Reading an antibody interface on a PriCT-2 domain

The target is a PriCT-2 domain-containing protein from Eubacteriales, possibly just one domain of it.

Target sequence: MTNLIEILDYIEPAMLEYTDWLMVGMALKEGGYAVEVWDQWSARDMHRYRFGECQKKWDGFHGNQSQ

The site spans helices and loops. It offers acidic Asp39 and Glu53, basic Arg50 and Lys56, polar Gln40, and nonpolar surface at Ala43, Met46, Tyr49 and Phe51.

Starting antibody Fv: VH: QVHLVQSGAEVKKPGASVKVSCKASGYGFTNYVAHWVRQAPGQRLEWMGWIYPSSGVTRYSQKFQDRVTITRDTSASTAYMELSSLRSEDTAVYYCALVDLLSSIGFMLIWGQGTMVTVSS VL: DIVMTQSPDSLAVSLGERATINCKSSQNLLYKHDGDNDLAWYQQKPGQPPKLLFYWGSSRQSGVPDRFSGSGSGTDFTLTISSLQAEDVAVYYCHQQNDSPLTFGGGTKVEIK

Predicted starting complex, target first:
């Protein structure tokens, strides 16, 4: 089973386009991780990290949709 | 509810260093980014830097990066700011302020009471 | 650095009257990806730390009275106190988090006329 946290060690958030960055957050939420994992990893981006943005976006992700 | 208590007032001579502490109580310290902001008498607030407490990653204002060091002790729920090579213009009240990583507010919300640092010859 | 310019520097207003505080940013604070401005308003009374009033431009912090409102977008922002009360005497600061270093306005001192 692939550990999403291990994959994040190989990805620099500063190298991602915004939409790819969002996809990482969605994948983490679908994988059952806490938002802190996304926030902590995102904070490595010296120029784009925005306090509160991860939580704001996370609350809007629909990781569990009713079918 | 998080409450911040900062260390007491300090009087320093030019060229010395000062280390101000900011202790958090009542909540998990690792859920908060700690900022340091100073205010010289009668002047605007001036941001110095922040620390991400779980990882220890810091960001400093360009103005202070040669002289400021922000650290933390997670077991003591305490952030520290050390300013070296003090000058008279460093006379100010130094505040710690927290951003809650578990909220979407994103701005400094919880402030310490401030620590007066006076630099005089 | 993003320069935050407040006007006026001080303002004397009669109790119950409107106080208007302006803040101009040297750069656009609107974040294109969520439509929120990276701007906050703080209130500071003598001998006290700042208190957050508004974040993301116009989002009201819990416990802030309804007479306060934050408006504007991009580079021009306004804090309005619709009916000034005695406890509103303070210095008000705008603050940006769009780019490092994080910066504050020069402040607007609000007094009772």
């Amino acid at each position: 089973m692939t550990n999403l946290i291990e994959i994040l060690d190989y990805i620099e958030p500063a190298m991602l386009e915004y939409t790819d960055w969002l996809m990482v957050g969605m994948a983490l939420k679908e994988g059952g991780y806490a938002v802190e994992v996304w926030d902590q990893w995102s904070a490595r981006d010296m120029h784009r990290y925005r306090f509160g943005e991860c939580q704001k976006k996370w609350d809007g992700f629909h990781g569990n949709q009713s079918q | 509810q998080v409450h911040l208590v900062q260390s007491g007032a300090e009087v320093k001579k030019p060229g010395a260093s000062v280390k101000v502490s900011c202790k958090a109580s009542g909540y998990g310290f690792t859920n908060y980014v700690a900022h340091w902001v100073r205010q010289a008498p009668g002047q605007r607030l001036e941001w110095m830097g922040w620390i991400y407490p779980s990882s220890g990653v810091t960001r400093y204002s360009q103005k202070f990066q040669d002289r400021v060091t922000i650290t933390r002790d997670t077991s003591a729920s305490t952030a520290y700011m050390e300013l070296s090579s003090l000058r008279s213009e460093d006379t100010a009240v130094y505040y710690c302020a927290l951003v809650d990583l578990l909220s979407s507010i994103g701005f400094m919300l919880i402030w310490g009471q401030g620590t007066m640092v006076t630099v005089s010859s | 650095d993003i320069v935050m310019t407040q006007s006026p520097d001080s303002l004397a207003v009669s109790l119950g009257e409107r106080a208007t505080i302006n803040c101009k940013s040297s750069q656009n604070l609107l974040y294109k990806h969520d439509g929120d401005n990276d701007l906050a308003w703080y209130q500071q009374k003598p001998g006290q730390p700042p208190k957050l009033l508004f974040y993301w431009g116009s989002s009201r912090q819990s416990g802030v009275p309804d007479r306060f409102s934050g408006s504007g977008s991009g580079t021009d922002f306004t804090l309005t106190i619709s009916s000034l009360q005695a406890e509103d005497v303070a210095v008000y600061y705008c603050h940006q988090q769009n780019d490092s270093p994080l910066t504050f306005g020069g402040g607007t001192k609000v007094e009772i006329k």

Every structure and outcome here is computed, and none has been checked by experiment. Binder residues carry the label VH or VL, unlabelled residues belong to the target, and numbering is sequential along each chain. Each variant is built on, and compared with, the incumbent, the best design so far.

1. What does VL p.Tyr31Phe + p.Asp34Asn do? The tyrosine lies against Arg50 and hydrogen-bonds to Glu53; the aspartate forms salt bridges with Arg50 and Lys56. Prediction: The variant is less likely to bind, by the model. No reliable pose emerges, but removing a hydroxyl and a negative charge together may cost too much polar pairing.

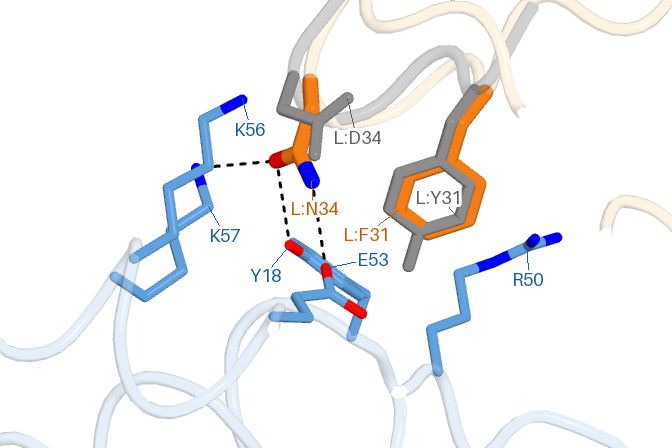
VL p.Tyr31Phe + p.Asp34Asn near Arg50, Glu53 and Lys56, with old side chains gray, new ones orange and target residues blue. Throughout, dashed lines are the polar contacts of just the one model drawn; the text counts only contacts that most of the models share.

2. How does VH p.Gly106Trp + VL p.Asp38Tyr fare? The glycine grazes Phe51 and Gly52, and the aspartate pairs with Arg50. Prediction: It underperforms in silico. Its placement is uncertain; added bulk or the missing charge could be responsible.

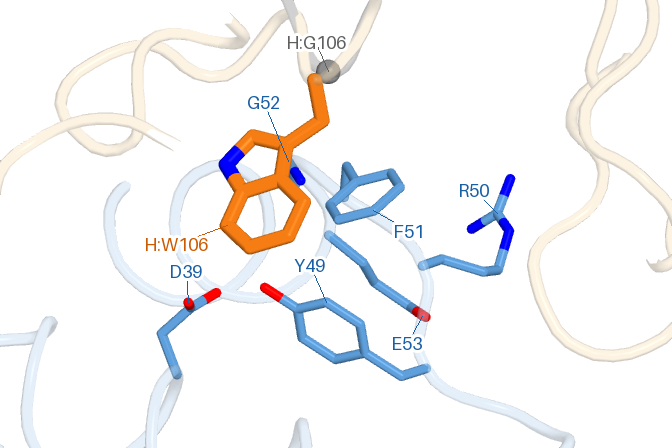
VH p.Gly106Trp, overlaid on the incumbent's pose, near Arg50, Phe51 and Gly52.

3. What about VH p.Tyr52His + p.Ser54Ala? The tyrosine hydrogen-bonds to Asp39 and the Gln40 backbone, the serine to Gln40. Prediction: The calculation has no clear preference. Histidine keeps the Asp39 bond and alanine rests against Gln40, suggesting that hydrogen bonds to Gln40 are dispensable.

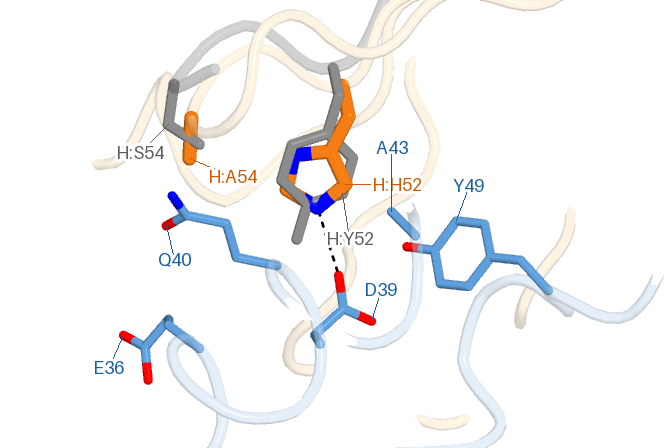
VH p.Tyr52His + p.Ser54Ala beside Asp39, Gln40 and Tyr49.

4. What follows from VH p.Ser55Thr + p.Ser104Gly + VL p.Gln61Phe? Only VH Ser104 has a steady contact, with Lys56. Prediction: This is a far better predicted binder and becomes the incumbent. The threonine reaches Gln40, the glycine skims Gly52, Gln55 and Lys56, and the phenylalanine finds no lasting partner. VH Arg59 also gains a hydrogen bond to the His47 backbone. The loop bearing the threonine may sit more snugly, though no single mutation can take the credit.

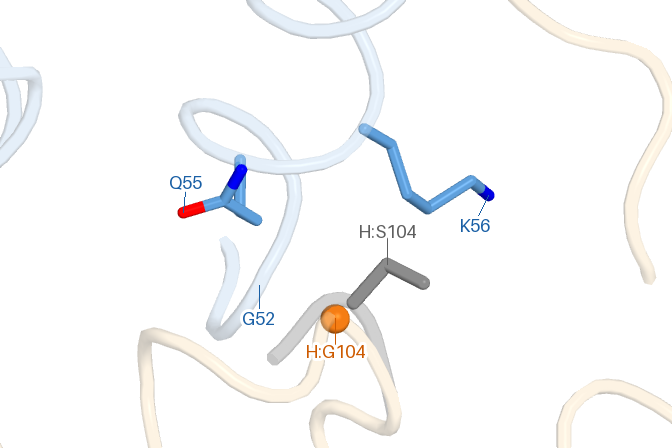
VH p.Ser104Gly beside Gly52, Gln55 and Lys56.

5. Does VH p.Tyr52His + p.Ser54Ala + p.Val57Ile matter? The tyrosine bonds to Asp39, the serine touches Gln40, and the valine brushes Ala43 and Met46. Prediction: It performs about equally in silico. Histidine adds a hydrogen bond to Tyr49 and isoleucine covers Ala43, Arg44 and Met46, gains perhaps offset by lost VL contacts with Arg50.

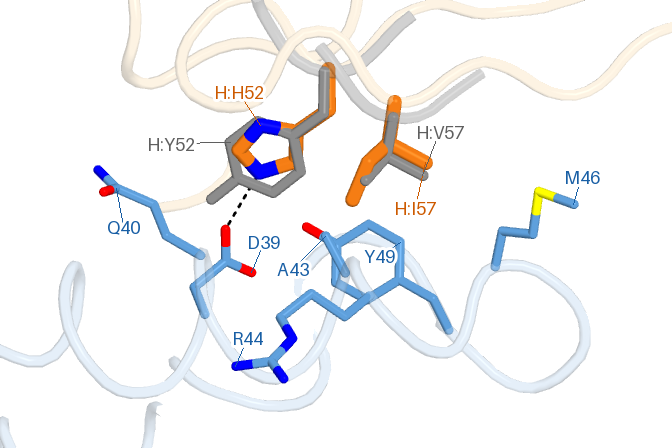
VH p.Tyr52His + p.Val57Ile near Asp39, Ala43, Arg44 and Tyr49.

6. What happens with VH p.Ser54Ala + VL p.Gln97Asn? The serine sits against Gln40, the glutamine against Phe51. Prediction: The calculation favors this variant, which becomes the incumbent. Alanine retains the Gln40 contact, while the shorter asparagine hardly reaches Phe51. VL Asp34 gives up Arg50 but settles against Lys56 and away from Glu53, possibly easing charge repulsion.

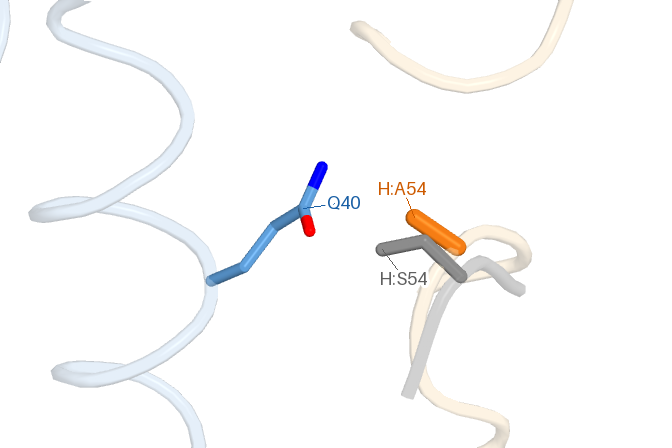
VH p.Ser54Ala beside Gln40.

7. How does VH p.Val57Leu + VL p.Asn97Gln compare? The valine only skims Ala43 and Met46, the asparagine Phe51. Prediction: Binding is about as likely, by the model. Leucine meets Ala43, but the restored glutamine stays marginal, so the extra length seems to add little.

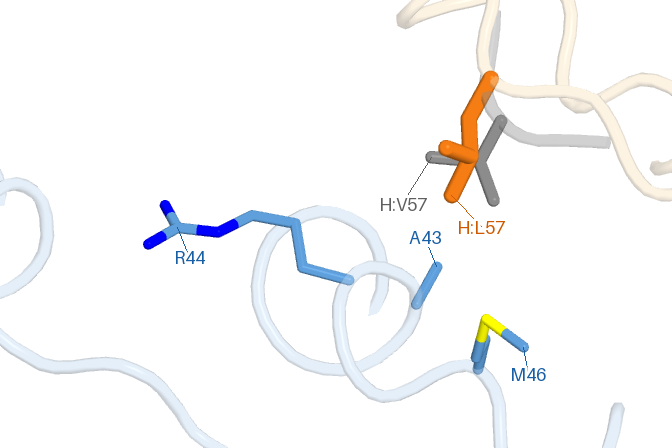
VH p.Val57Leu near Ala43, Arg44 and Met46.

8. What comes of VH p.Tyr52His + p.Pro53Leu? The tyrosine bonds to Asp39 and touches Gln40, Ala43 and Tyr49; the proline has no steady partner. Prediction: It outperforms the incumbent in silico and replaces it. Histidine holds Asp39, Ala43 and Tyr49, while leucine makes no lasting contact. These contacts do not explain the gain, though removing proline might let the loop relax.

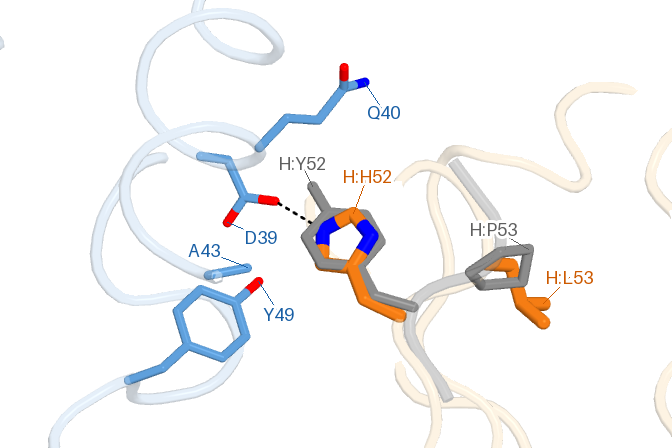
VH p.Tyr52His + p.Pro53Leu near Asp39, Ala43 and Tyr49.

9. What does VH p.Asn31Arg + p.Val57Ile change? The asparagine grazes Glu36, and the valine now rests on Ala43. Prediction: The variant is a comparable predicted binder. Arginine finds no stable partner, and isoleucine's added contact with Arg44 appears to count for little.

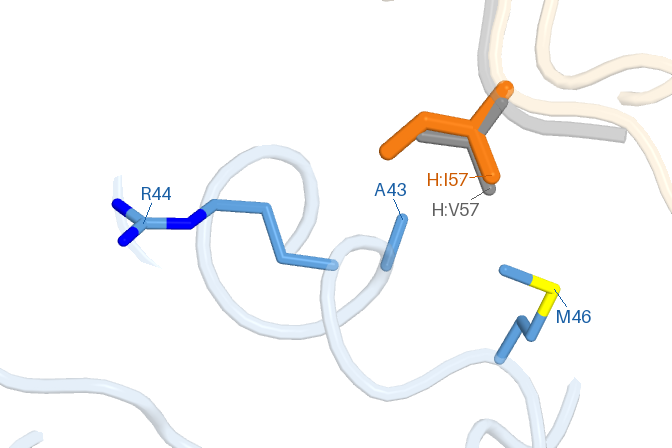
VH p.Val57Ile near Ala43, Arg44 and Met46.

10. What about VH p.Val99Leu + p.Leu101His? Both old residues meet Phe51, the valine only faintly. Prediction: The calculation disfavors it. VH Leu99 presses against Phe51, while the histidine hydrogen-bonds to Asp39 instead. That bond may not repay placing a polar ring in a nonpolar patch, or the larger leucine may crowd it.

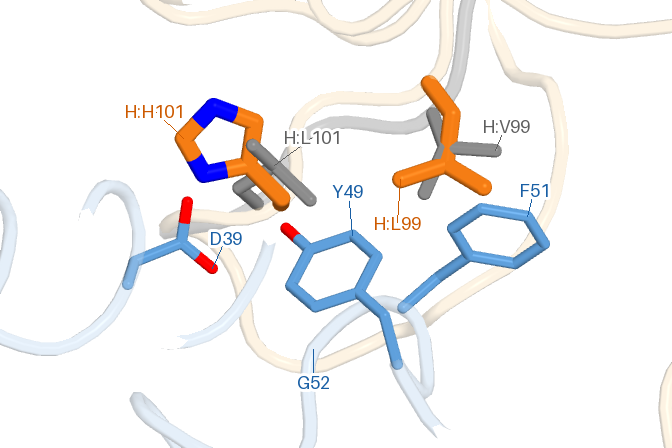
VH p.Val99Leu + p.Leu101His near Asp39, Tyr49 and Phe51.

11. How does VL p.Tyr31Phe + p.Asp36Glu fare? The tyrosine bonds to Glu53, and the aspartate pairs with Lys56. Prediction: It roughly ties in silico. Phenylalanine lies against Tyr18 and Arg50, and glutamate scarcely meets Lys56. VL Asp34 regains its Arg50 salt bridge, a possible compensation unavailable in variant 1.

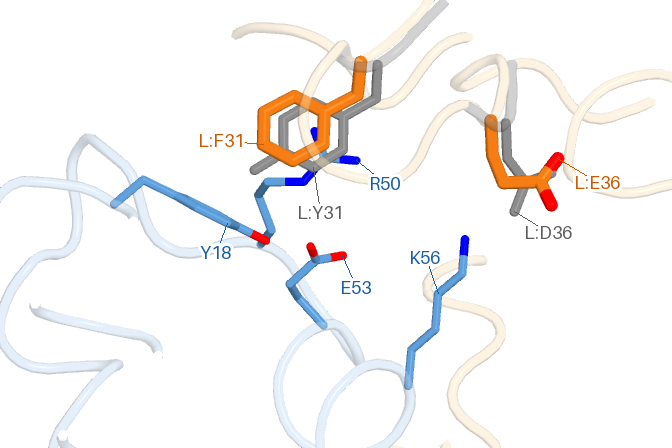
VL p.Tyr31Phe + p.Asp36Glu near Tyr18, Arg50, Glu53 and Lys56.

12. What results from VH p.His52Lys + p.Ala54Leu + VL p.Asp38Met? The histidine bonds to Asp39, the alanine touches Gln40, and the aspartate pairs with Arg50. Prediction: Binding is far less likely, by the model. Lysine forms a salt bridge with Asp39 and leucine keeps Gln40, but methionine merely brushes Arg50, and VH Trp50 loses Met46 and Tyr49. The missing VL charge, shared with variant 2, is one plausible cause.

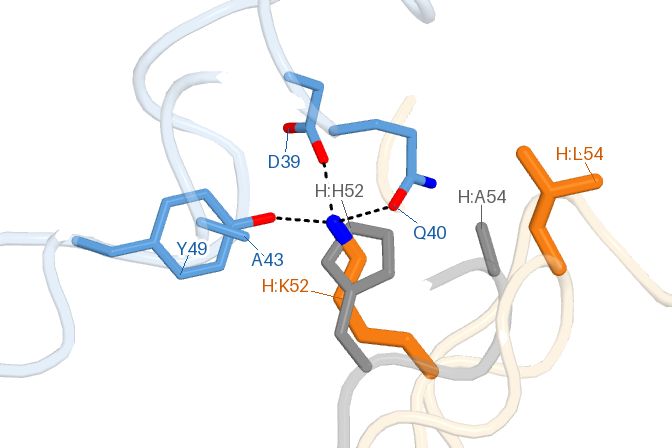
VH p.His52Lys + p.Ala54Leu near Asp39, Gln40 and Tyr49.

13. Where does VH p.Trp50Tyr + p.Gly106Tyr + VL p.Trp56Tyr land? VH Trp50 spans Met46, Tyr49 and Phe51, the glycine skims Phe51, and VL Trp56 lies on Lys56. Prediction: It is a far poorer predicted binder. VH Tyr50 keeps only Phe51, VH Tyr106 meets Phe51, Gly52 and Glu53, and VL Tyr56 retains Lys56. Reduced aromatic coverage may hurt, as may bulk replacing glycine, echoing variant 2.

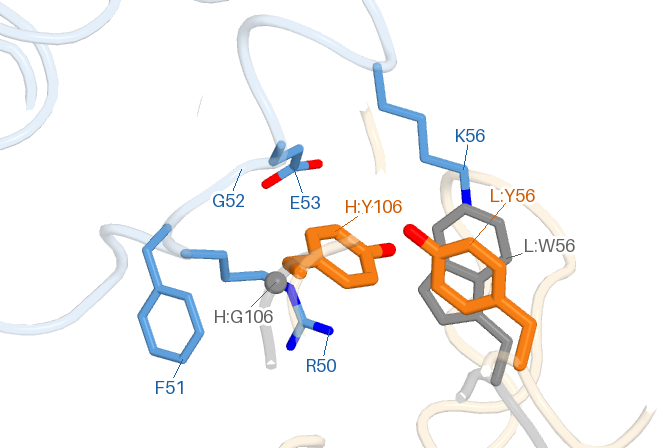
VH p.Gly106Tyr + VL p.Trp56Tyr near Phe51, Gly52, Glu53 and Lys56.

14. What does VH p.Thr58Val + p.Gly104Ser + VL p.His33Phe do? The threonine grazes Met46 and the glycine Lys56; the histidine touches Tyr18 and bonds through its backbone to Lys57. Prediction: The calculation rates it about level. Valine stays marginal, serine meets Lys56, and phenylalanine keeps both histidine contacts, probably because neither needs a polar ring. Serine's harmless return suggests that glycine alone does not explain variant 4.

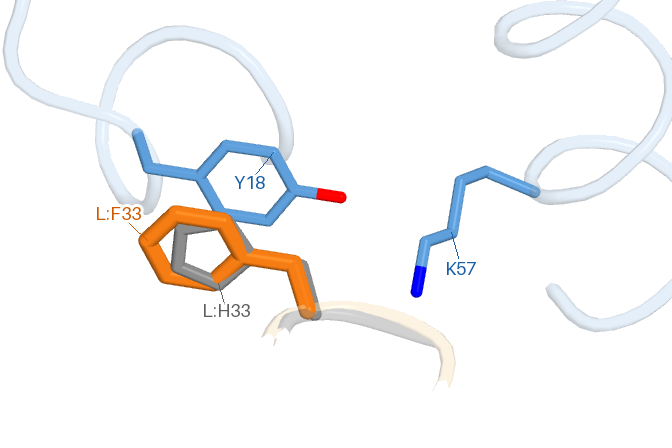
VL p.His33Phe beside Tyr18 and Lys57.

15. How does VH p.Gly104Asn + VL p.Tyr31Leu compare? The glycine skims Gly52, Gln55 and Lys56; the tyrosine engages Arg50 and Glu53. Prediction: It underperforms by a wide margin in silico. Asparagine meets Lys56, and leucine keeps only Arg50. Since phenylalanine is tolerated in variant 11, losing the ring may matter more than losing the hydroxyl, although asparagine could also crowd its loop.

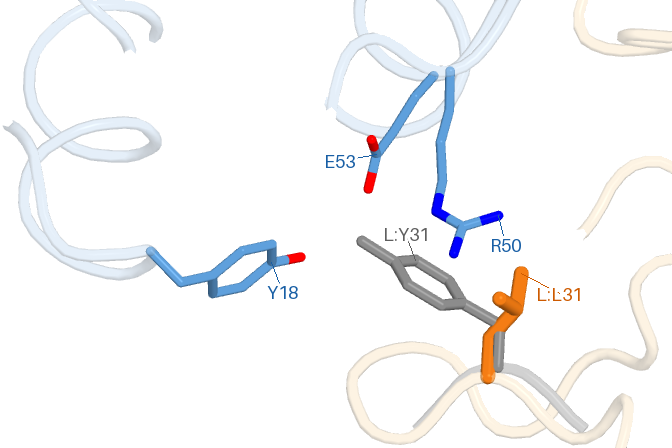
VL p.Tyr31Leu near Tyr18, Arg50 and Glu53.

16. What happens with VH p.Gly104Tyr + VL p.Asn97Asp? The glycine lightly touches Gly52, Gln55 and Lys56, the asparagine Arg50 and Phe51. Prediction: The result is a poorer predicted binder. Tyrosine lies along Gln55 and Lys56 and hydrogen-bonds to Asp59, while aspartate remains peripheral. The contacts leave the decline unexplained; loop strain or an unpaired charge might contribute.

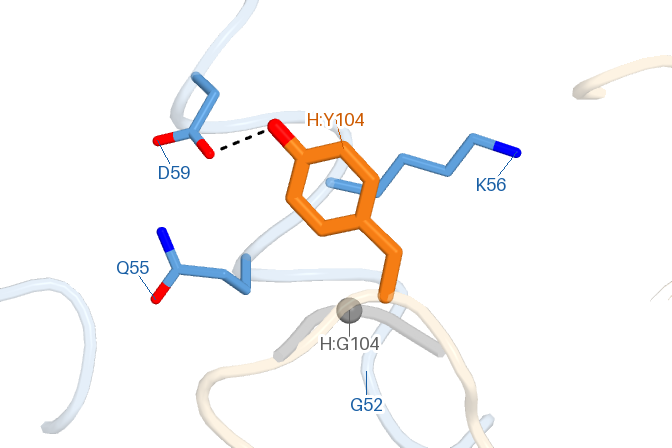
VH p.Gly104Tyr near Gln55, Lys56 and Asp59.

17. What about VH p.Val33Trp + VL p.Trp56Asp? The valine rests on Phe51, the tryptophan on Lys56. Prediction: The calculation strongly disfavors it. VH Trp33 reaches Ala43, Tyr49 and Phe51, and aspartate pairs with Lys56, yet VH Trp50 and VH His52 both lose Tyr49. The new ring may displace its neighbors, and a salt bridge may not replace broad packing against lysine.

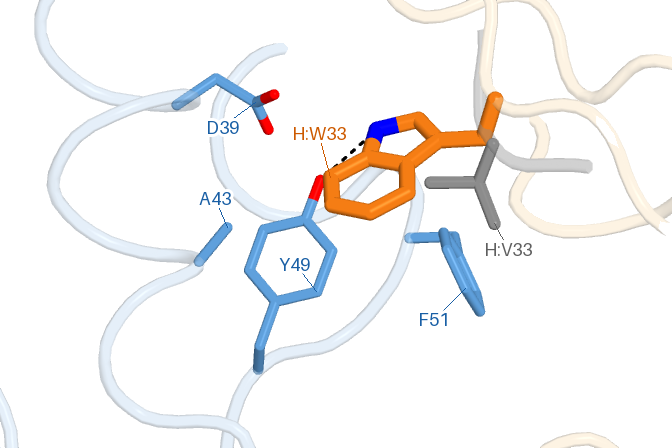
VH p.Val33Trp near Ala43, Tyr49 and Phe51.

The best design overall is variant 8, a far better predicted binder than the start, with a confidently modelled interface. It carries VH p.Tyr52His + p.Pro53Leu + p.Ser54Ala + p.Ser55Thr + p.Ser104Gly + VL p.Gln61Phe + p.Gln97Asn.

Final sequence: VH: QVHLVQSGAEVKKPGASVKVSCKASGYGFTNYVAHWVRQAPGQRLEWMGWIHLATGVTRYSQKFQDRVTITRDTSASTAYMELSSLRSEDTAVYYCALVDLLSGIGFMLIWGQGTMVTVSS VL: DIVMTQSPDSLAVSLGERATINCKSSQNLLYKHDGDNDLAWYQQKPGQPPKLLFYWGSSRFSGVPDRFSGSGSGTDFTLTISSLQAEDVAVYYCHQNNDSPLTFGGGTKVEIK

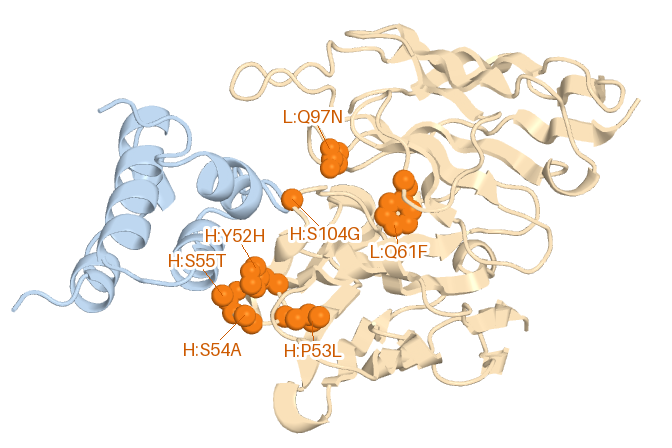
The final complex, with the target pale blue, the binder pale orange and side chains that differ from the start as orange spheres.

On the VH side, the predictions favor nonpolar cover for Phe51 from VH Val33, VH Leu101 and a broad VH Trp50. They also favor a ring at VH 52 that hydrogen-bonds to Asp39, compact residues at VH 54 and 55 against Gln40, and VH Arg59 reaching the target's backbone. On the VL side, they favor aromatics at VL 31 and 56, with acids at VL 34 and 38 facing Lys56 and Arg50.

Grouped mutations make individual blame uncertain, but the calculations argue against removing those acids or rings, making VH 101 polar, or adding bulk at VH 33, 104 or 106, even where it creates more contacts.